Nanobody designs against Ragulator complex protein LAMTOR5

Target sequence: MESVLEKHLDDTMKSPGVMGVLCTDSHGLNLGSRGTLTEKHAGVVSVLAAQATQLSPDPMDVPVVCLESDNGNILIMKHSDITVAMHKVSS

Starting nanobody binder, numbered sequentially along the chain: EVQLQASGGGLVQAGGSLRLSCAASRSTHEILLMGWYRQAPGKQRELVASILEGGWTIYPDSVKGRFAISRDNAENTVYLQMNSLKPEDTAVYYCNTINELGQQFWGQGTQVTVSS

A model of the two together, with the target as the first chain:
């Protein structure tokens, strides 16, 4: 039986331009991944999200990390006790 | 840029329900994520619910099972159905969007007050 998280990952991959998706917990544990983002990225993604929070000059801010490259963008967002990373190319 | 108009807040007794809505203006960039945050006096802003363009909904444990986020992509509008409200849900609720470029936009907030 497929978990709810696995279904969310699969559905996210169906969105236009999504090349990869990764979900980690607050400790960097890989909760699931698809496509160009794999479990070996989980630790780095979690650290980037945590460090971005410390860079914010306003404690009210909810930062989004965006890594731009020739192969699209990697967007990293901490949502509740999980962190979601998406590799997205523009159409 | 995106402008966000939030509505639906108010005063309600504990155990009651409210439905918040937030309409985003037209944007040249695809809206990747829409969400709701809240901030009570003296507290940090916290996620209440988010919905990604593929339909993935994310909730913290404090509201899971009581709140439901939904999205009308045709109207660029996000909704938050809040059931079984508690006094601890009292806060200013803010909607936001994140577009495909990682740009984040916030609404002005709407007050929700839950009396015992």
């Amino acid at each position: 039986m497929e978990s709810v998280l696995e279904k969310h990952l699969d559905d996210t991959m169906k969105s236009p331009g999504v090349m990869g998706v990764l979900c980690t917990d607050s400790h960097g544990l890989n909760l699931g991944s698809r496509g160009t983002l794999t479990e070996k990225h989980a630790g780095v993604v979690s650290v980037l999200a945590a460090q971005a929070t410390q860079l914010s000059p306003d404690p009210m801010d909810v930062p989004v990390v965006c890594l731009e490259s020739d192969n699209g963008n990697i967007l990293i967002m901490k949502h509740s006790d999980i962190t979601v990373a998406m590799h997205k190319v523009s159409s | 840029e995106v402008q966000l108009q939030a509505s639906g807040g108010g005063l309600v007794q504990a155990g009651g329900s409210l439905r918040l809505s937030c309409a985003a203006s037209r944007s040249t960039h695809e809206i990747l994520l829409m969400g709701w945050y809240r901030q009570a006096p003296g507290k940090q802003r916290e996620l209440v619910a988010s919905i990604l363009e593929g339909g993935w909904t994310i909730y913290p444990d404090s509201v899971k099972g009581r709140f439901a986020i939904s999205r009308d992509n045709a109207e660029n509008t996000v909704y938050l159905q809040m059931n079984s409200l508690k006094p601890e849900d009292t806060a200013v609720y803010y909607c936001n969007t994140i577009n495909e470029l990682g740009q984040q936009f916030w609404g002005q907030g709407t007050q929700v007050t839950v009396s015992s």

All structures and binding outcomes here come from computation, and none has been measured.

1. The binder's Glu53, in CDR2, rests against target Ser15 and forms a salt bridge with target Lys88. What is the net effect on binding when the starting design takes leucine in place of Glu53? Prediction: A large net gain. Leu53 keeps the Ser15 contact and makes a backbone hydrogen bond to target Thr12, while binder Glu100 takes over the salt bridge. The site probably suits an uncharged side chain. This design becomes the running best.

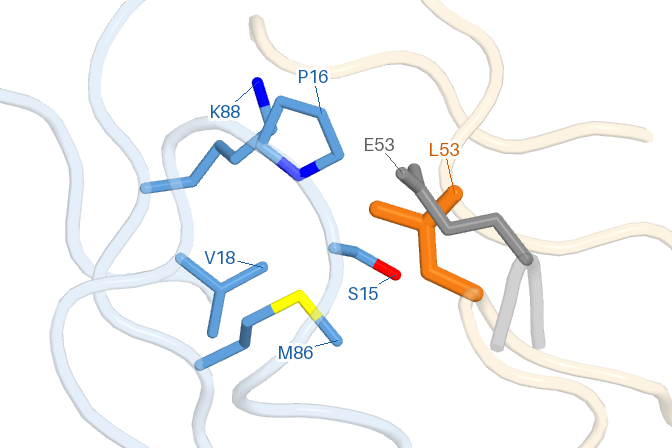
Leucine (orange) in place of Glu53 (gray), with target residues in blue, including Ser15, Met86 and Lys88. Each close-up shows one of several predicted models, with close polar atoms joined by dashes; some don't hold up in repeat predictions, and the text doesn't count them.

2. Gly102, in CDR3, only grazes target Val64, Cys66 and Leu75. Is binding lost with asparagine in place of Gly102? Prediction: Yes, binding declines sharply. Asn102 packs against Val64, but the binder shifts and loses framework contacts with target Val62 and His79. A larger, polar residue may not fit beside this nonpolar patch. Glycine stays.

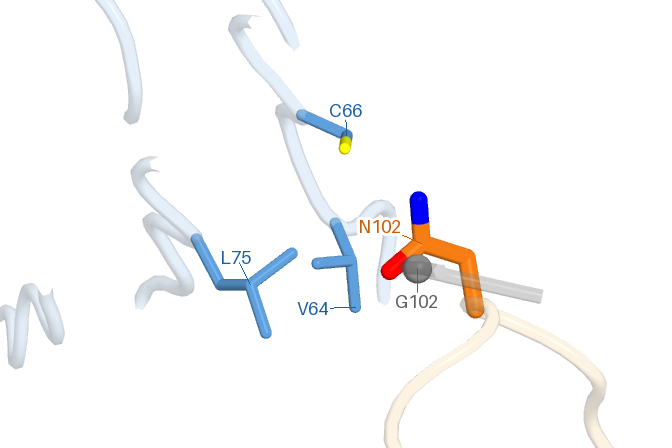
Asparagine in place of Gly102, near target Val64, Cys66 and Leu75.

3. Leu101, in CDR3, lightly touches target Cys66, Asn73 and Leu75. Does the design with valine in place of Leu101 retain, exceed or fall short of the binding of the running best? Prediction: It retains it. Valine is just as peripheral, which may explain the tolerance, and binder Leu32 picks up target Leu75. The substitution is not carried forward.

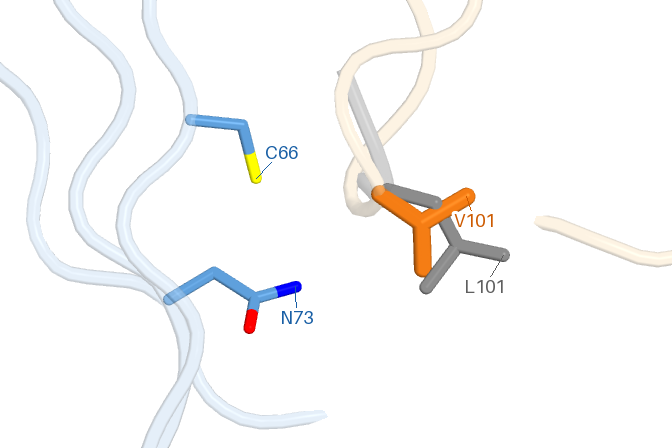
Valine in place of Leu101, near target Cys66 and Asn73.

4. Glu30, in CDR1, has a salt bridge to target Lys88 and a hydrogen bond to target Ser91. Will aspartate in place of Glu30 let the binder engage the target more strongly? Prediction: No, about as strongly. Asp30 makes both interactions and also lies against Lys88, so either acid seems long enough. The running best is unchanged.

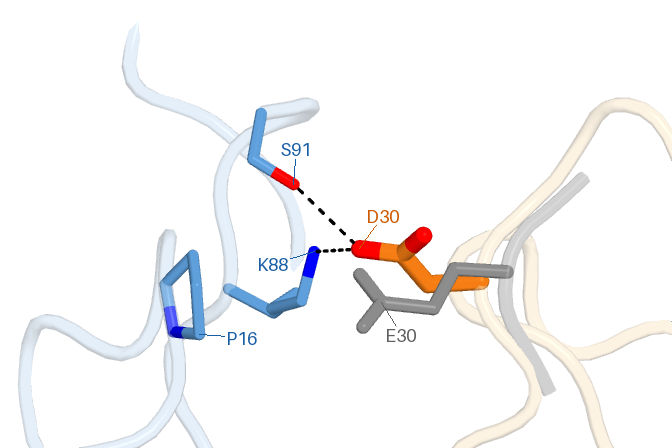
Aspartate in place of Glu30, near target Pro16, Lys88 and Ser91.

5. In CDR3, Leu101 and Gly102 skim the target around Cys66 and Leu75, and Gln104 hydrogen-bonds to the backbone of target Val62. What is the net effect of phenylalanine in place of Leu101, serine in place of Gly102 and asparagine in place of Gln104? Prediction: A large net loss in binding. Asn104 has no steady partner, and binder Tyr37 and Trp106 both leave Val62. The shorter amide may fail to reach the target backbone, though the three effects cannot be separated here. None is kept.

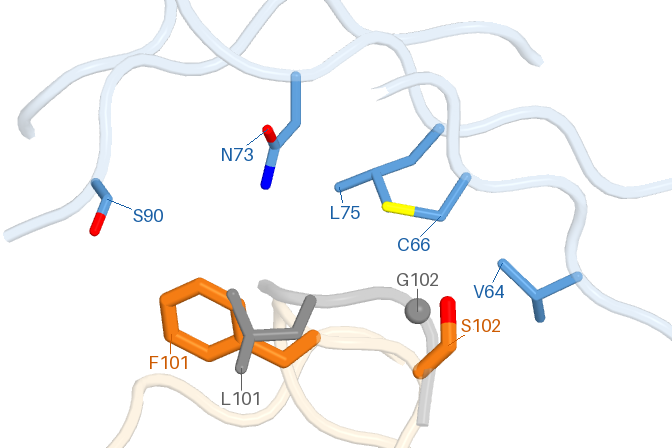
Serine in place of Gly102 and phenylalanine in place of Leu101, near target Val64, Cys66, Asn73 and Leu75.

6. Binder Leu53 contacts target Thr12 and Ser15, and Ile58, in CDR2, lies against target His79 and Ile82. Glu100, in CDR3, bonds to target Asn73 and Lys88. Is binding lost with aspartate in place of Leu53, leucine in place of Ile58 and isoleucine in place of Glu100? Prediction: Yes, binding declines steeply. The binder cannot be placed reliably, so there are no new contacts to interpret. Returning an acid to position 53 and removing a partner of Lys88 are both possible causes. All three are discarded.

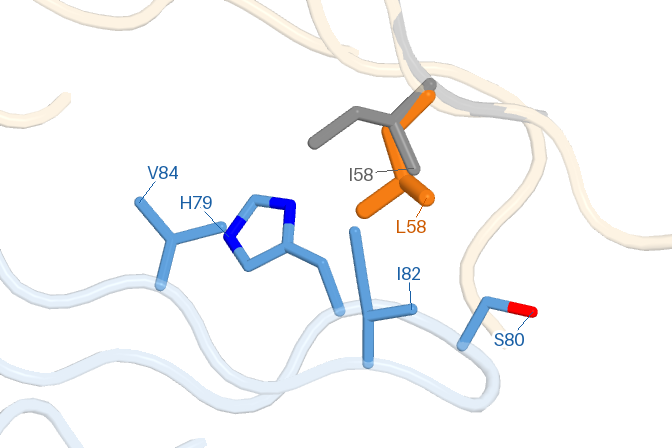
Leucine in place of Ile58, with the variant overlaid on the earlier pose, near target His79, Ser80, Ile82 and Val84.

7. Trp56, in CDR2, nestles among target Leu5, His8 and Leu9 on a helix and Cys23 and Val84 on strands. Does the design with phenylalanine in place of Trp56 retain, exceed or fall short of the running best's binding? Prediction: It falls short. Phe56 loses Leu9 and Val84, although the backbone of binder Gly54 gains hydrogen bonds to the helix. The smaller ring probably underfills this largely hydrophobic pocket. Tryptophan stays.

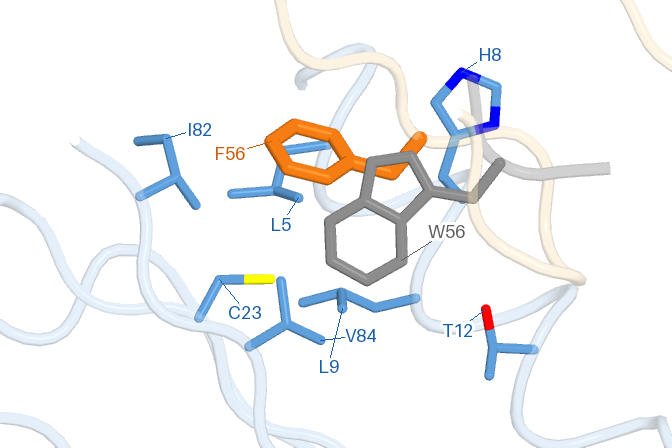
Phenylalanine in place of Trp56, among target Leu5, His8, Leu9, Cys23 and Val84.

8. Binder Leu53 meets target Thr12 and Ser15, Tyr59 in CDR2 brushes target Ser80, and binder Glu100 bonds to target Asn73 and Lys88. Will valine in place of Leu53, glutamate in place of Tyr59 and aspartate in place of Glu100 let the binder engage more strongly? Prediction: No, about as strongly. Val53 lies against target Ser15 and Met86, Glu59 finds no lasting contact, and Asp100 keeps the backbone hydrogen bond to Asn73 without the salt bridge. Gains and losses may cancel. The running best stands.

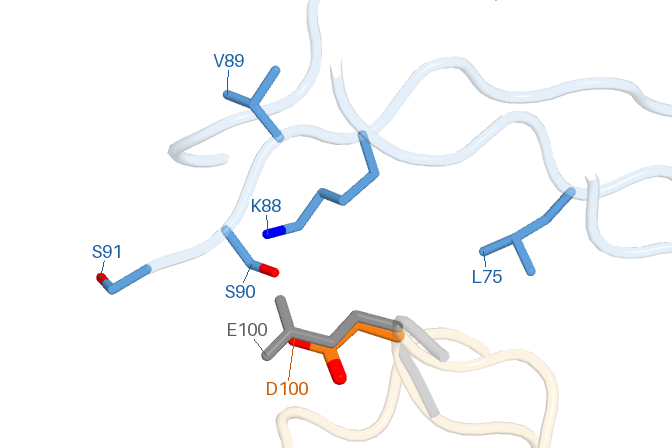
Aspartate in place of Glu100, near target Leu75, Lys88 and Ser90.

9. Thr57, in CDR2, makes only glancing contact with target His8. What is the net effect on binding of tyrosine in place of Thr57? Prediction: A large net loss. Tyr57 scarcely reaches target His8 and His79, and the pose changes, with binder Tyr37 and Leu47 parting from target Val62 and His79. The bulky ring seems to displace the binder while adding little itself, and it is not kept.

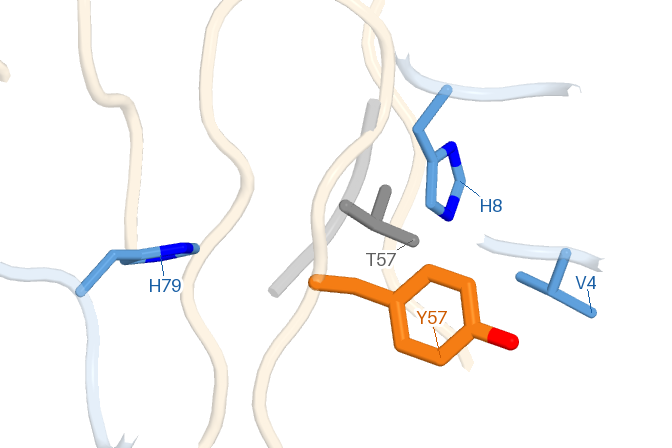
Tyrosine in place of Thr57, near target Val4, His8 and His79.

10. Binder Leu101 sits at the fringe of target Cys66, Asn73 and Leu75. Is binding lost with phenylalanine in place of Leu101 alone? Prediction: No, it is preserved. The ring remains loosely engaged, as valine does. This suggests that the loss in design 5 involves position 102, position 104 or the combination. The running best keeps leucine.

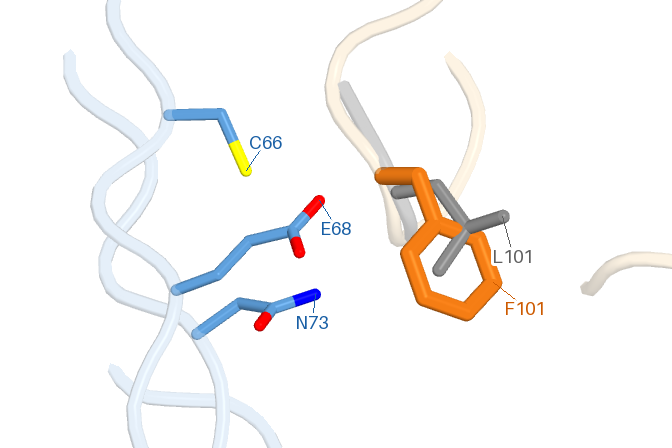
Phenylalanine in place of Leu101, near target Cys66, Glu68 and Asn73.

11. Leu32, in CDR1, rests on target Met86 and Lys88. With tryptophan in place of Leu32, does binding match, exceed or fall short of the running best? Prediction: It roughly matches it. Trp32 spreads over the target strands from Leu75 to Met77 and Val84 to Met86, but binder Tyr37, Leu53 and Trp56 lose target Val62, Ser15 and Leu9, respectively. The added packing appears to be offset by those losses. It is not adopted.

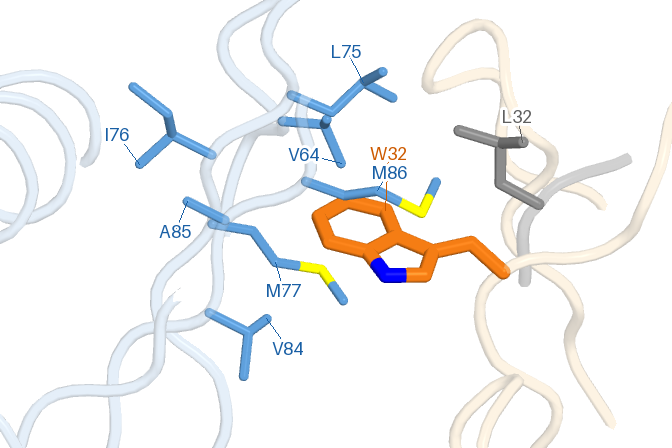
Tryptophan in place of Leu32, near target Leu75, Met77, Val84 and Met86.

12. Leu52, in CDR2, presses against target Val84. Will proline in place of Leu52 let the binder engage the target more strongly? Prediction: No, less strongly. Pro52 merely brushes target Met86, and binder Trp56 loses target Cys23. Proline has less reach and restricts the backbone, which may alter how the loop seats Trp56. Leucine stays.

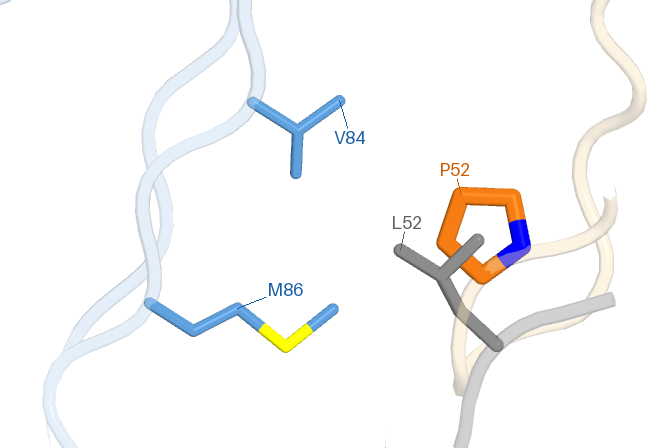
Proline in place of Leu52, near target Val84 and Met86.

13. Binder Tyr59 has only marginal contact with target Ser80. What is the net effect on binding of histidine in place of Tyr59? Prediction: A net loss. His59 has no stable contact with the target, but so small a change does not explain the result. Tyrosine stays.

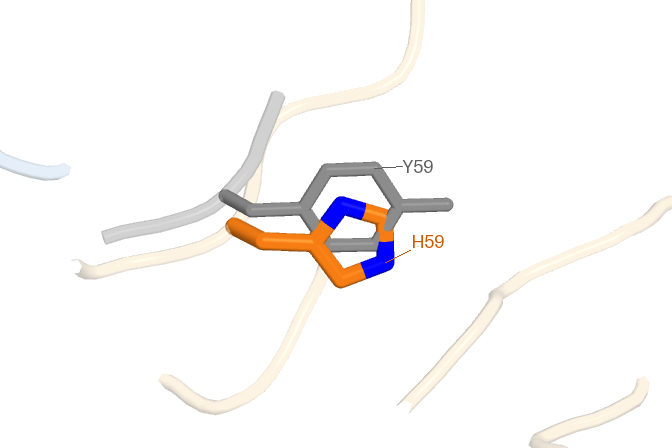
Histidine in place of Tyr59, with no target residue close enough to draw.

14. Binder Glu30 bonds to target Lys88 and Ser91, binder Ile58 lies on target His79 and Ile82, and binder Gln104 bonds to target Val62. Is binding lost with aspartate in place of Glu30, alanine in place of Ile58 and leucine in place of Gln104? Prediction: Yes, binding declines. Asp30 keeps the salt bridge, Ala58 touches target His79 and Ser80 but misses Ile82, and Leu104 has no steady partner. Since Asp30 alone is tolerated, the other two are likelier causes. None is kept.

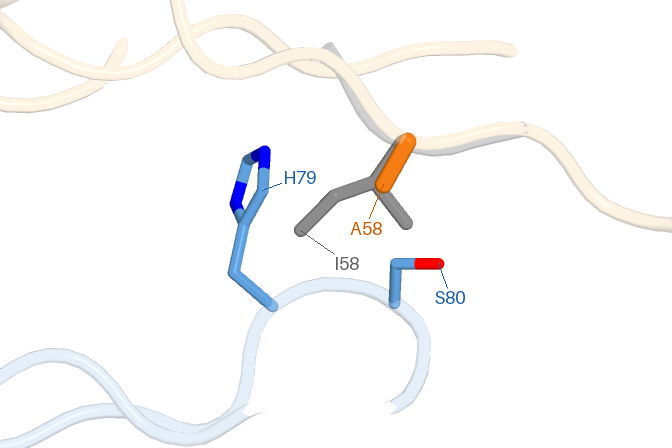
Alanine in place of Ile58, with the old binder overlaid on the new pose, near target His79 and Ser80.

15. Ser50, in CDR2, hydrogen-bonds to target His79. Does the design with glutamate in place of Ser50 retain, exceed or fall short of the running best's binding? Prediction: It falls far short. Glu50 still bonds to His79 and also packs against it, but binder Leu33 and Leu47 lose that histidine, and binder Tyr37 loses target Val62. The longer, charged side chain probably crowds its neighbors. Serine stays.

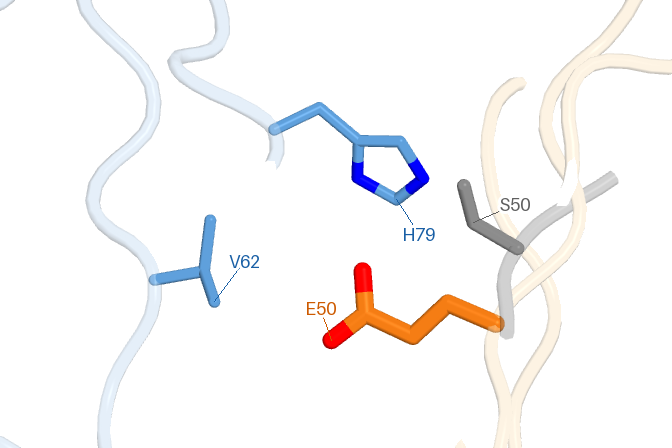
Glutamate in place of Ser50, near target Val62 and His79.

16. Binder Leu53 contacts target Thr12 and Ser15, binder Leu101 skims the target near Cys66, and binder Gln104 bonds to target Val62. Will serine in place of Leu53, phenylalanine in place of Leu101 and valine in place of Gln104 let the binder engage more strongly? Prediction: No, less strongly. Ser53 hydrogen-bonds to Ser15 without packing there, Phe101 stays peripheral, and Val104 trades the hydrogen bond for contact with target Val64. Reduced packing at 53 or the missing bond at 104 could be responsible. The running best stands.

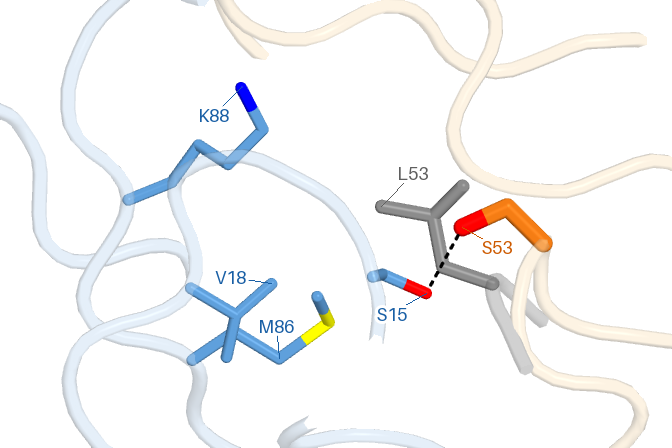
Serine in place of Leu53, near target Ser15, Val18, Met86 and Lys88.

17. Binder Glu30 pairs with target Lys88 and Ser91, binder Leu53 meets target Thr12 and Ser15, and binder Leu101 grazes the target near Cys66. What is the net effect of aspartate in place of Glu30, threonine in place of Leu53 and valine in place of Leu101? Prediction: A net gain in binding. Thr53 both packs against Ser15 and hydrogen-bonds to it, while binder Leu32 and Leu52 gain target Leu75 and Met86, respectively. Asp30 and Val101 keep the same partners and are each neutral alone, so threonine is a plausible contributor, although it is not tested separately. All three enter the running best.

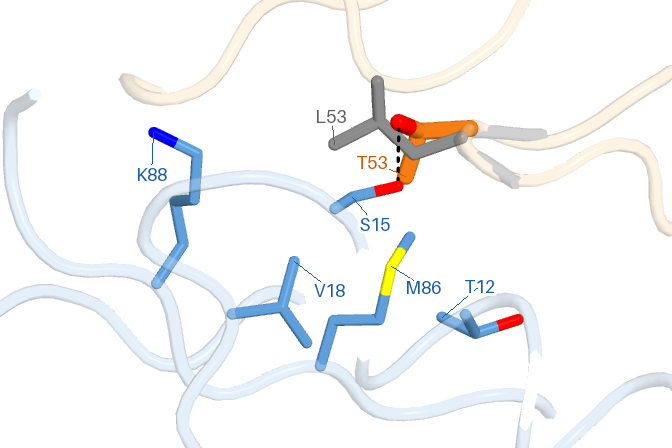
Threonine in place of Leu53, near target Thr12, Ser15 and Met86.

18. Leu33, in CDR1, leans on target His79. Is binding lost with phenylalanine in place of Leu33? Prediction: No, it is gained. Phe33 keeps His79 and extends to target Leu75, Met77 and Met86, and binder Ser50 and Thr53 add packing of their own. The ring likely fills spare room over the hydrophobic strands without dislodging its neighbors. It joins the running best.

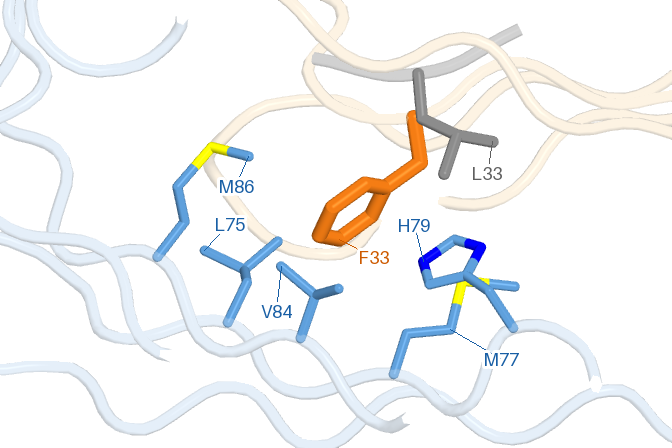
Phenylalanine in place of Leu33, near target Leu75, Met77, His79 and Met86.

19. Binder Ile58 sits against target His79 and Ile82. With asparagine in place of Ile58, does binding match, exceed or fall short of the running best? Prediction: It falls far short. Asn58 holds only His79, and binder Phe33 loses target Leu75 and Met86. A polar amide is probably a poor partner for Ile82, and the disturbance seems to spread to CDR1. Isoleucine stays.

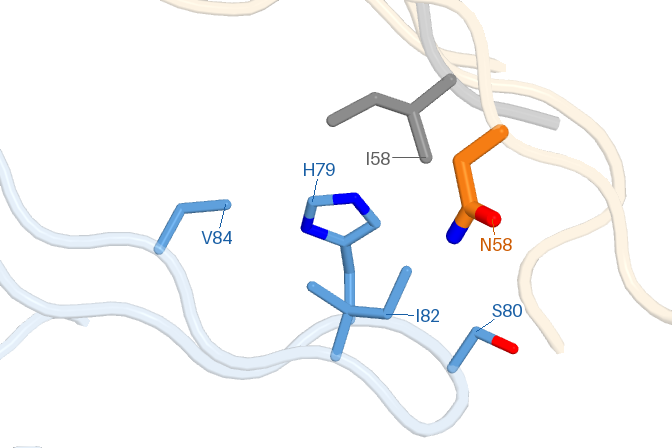
Asparagine in place of Ile58, near target His79, Ser80, Ile82 and Val84.

The overall best is design 18, with aspartate in place of Glu30, phenylalanine in place of Leu33, threonine in place of Glu53 and valine in place of Leu101. Its interface is modelled with confidence, and it is predicted to bind far better than the starting design.

Final sequence: EVQLQASGGGLVQAGGSLRLSCAASRSTHDILFMGWYRQAPGKQRELVASILTGGWTIYPDSVKGRFAISRDNAENTVYLQMNSLKPEDTAVYYCNTINEVGQQFWGQGTQVTVSS

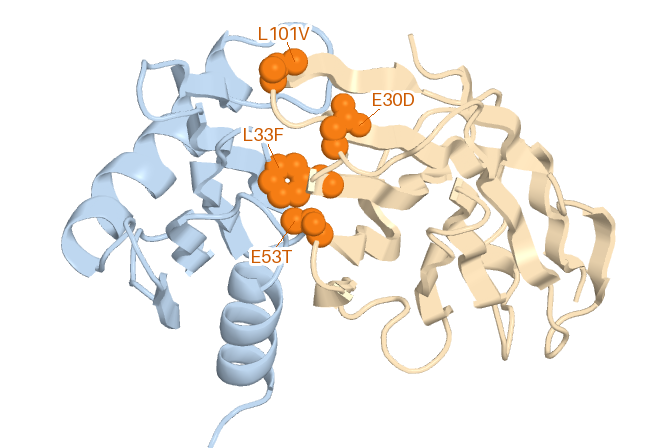
The final complex, with the target pale blue, the binder pale orange and side chains that differ from the start as orange spheres.

Against LAMTOR5, the predictions favor a binder that covers the hydrophobic strands and the adjoining helix. On the binder, this means tryptophan at 56 for the pocket between helix and strands, phenylalanine at 33 over target Leu75, Met77 and Met86, and nonpolar support from Leu32, Leu52, Ile58 and Ile98. Position 53 does best uncharged and large enough to pack, as with leucine or threonine.

The favored polar contacts run from the small binder Ser50 to target His79, from binder Glu100 to target Asn73 and Lys88, and from binder Gln104 to the backbone of target Val62, although positions 100 and 104 are only varied alongside others. Binder position 30 accepts either acid, and 101 accepts several nonpolar side chains.

The predictions disfavor an acid at binder position 53, the larger residues tried at 50, 57 and 102, proline at 52, a smaller ring at 56, asparagine at 58 and histidine at 59. New contacts tend not to help when they cost the framework its hold, particularly that of binder Tyr37 on target Val62 and binder Leu47 on target His79.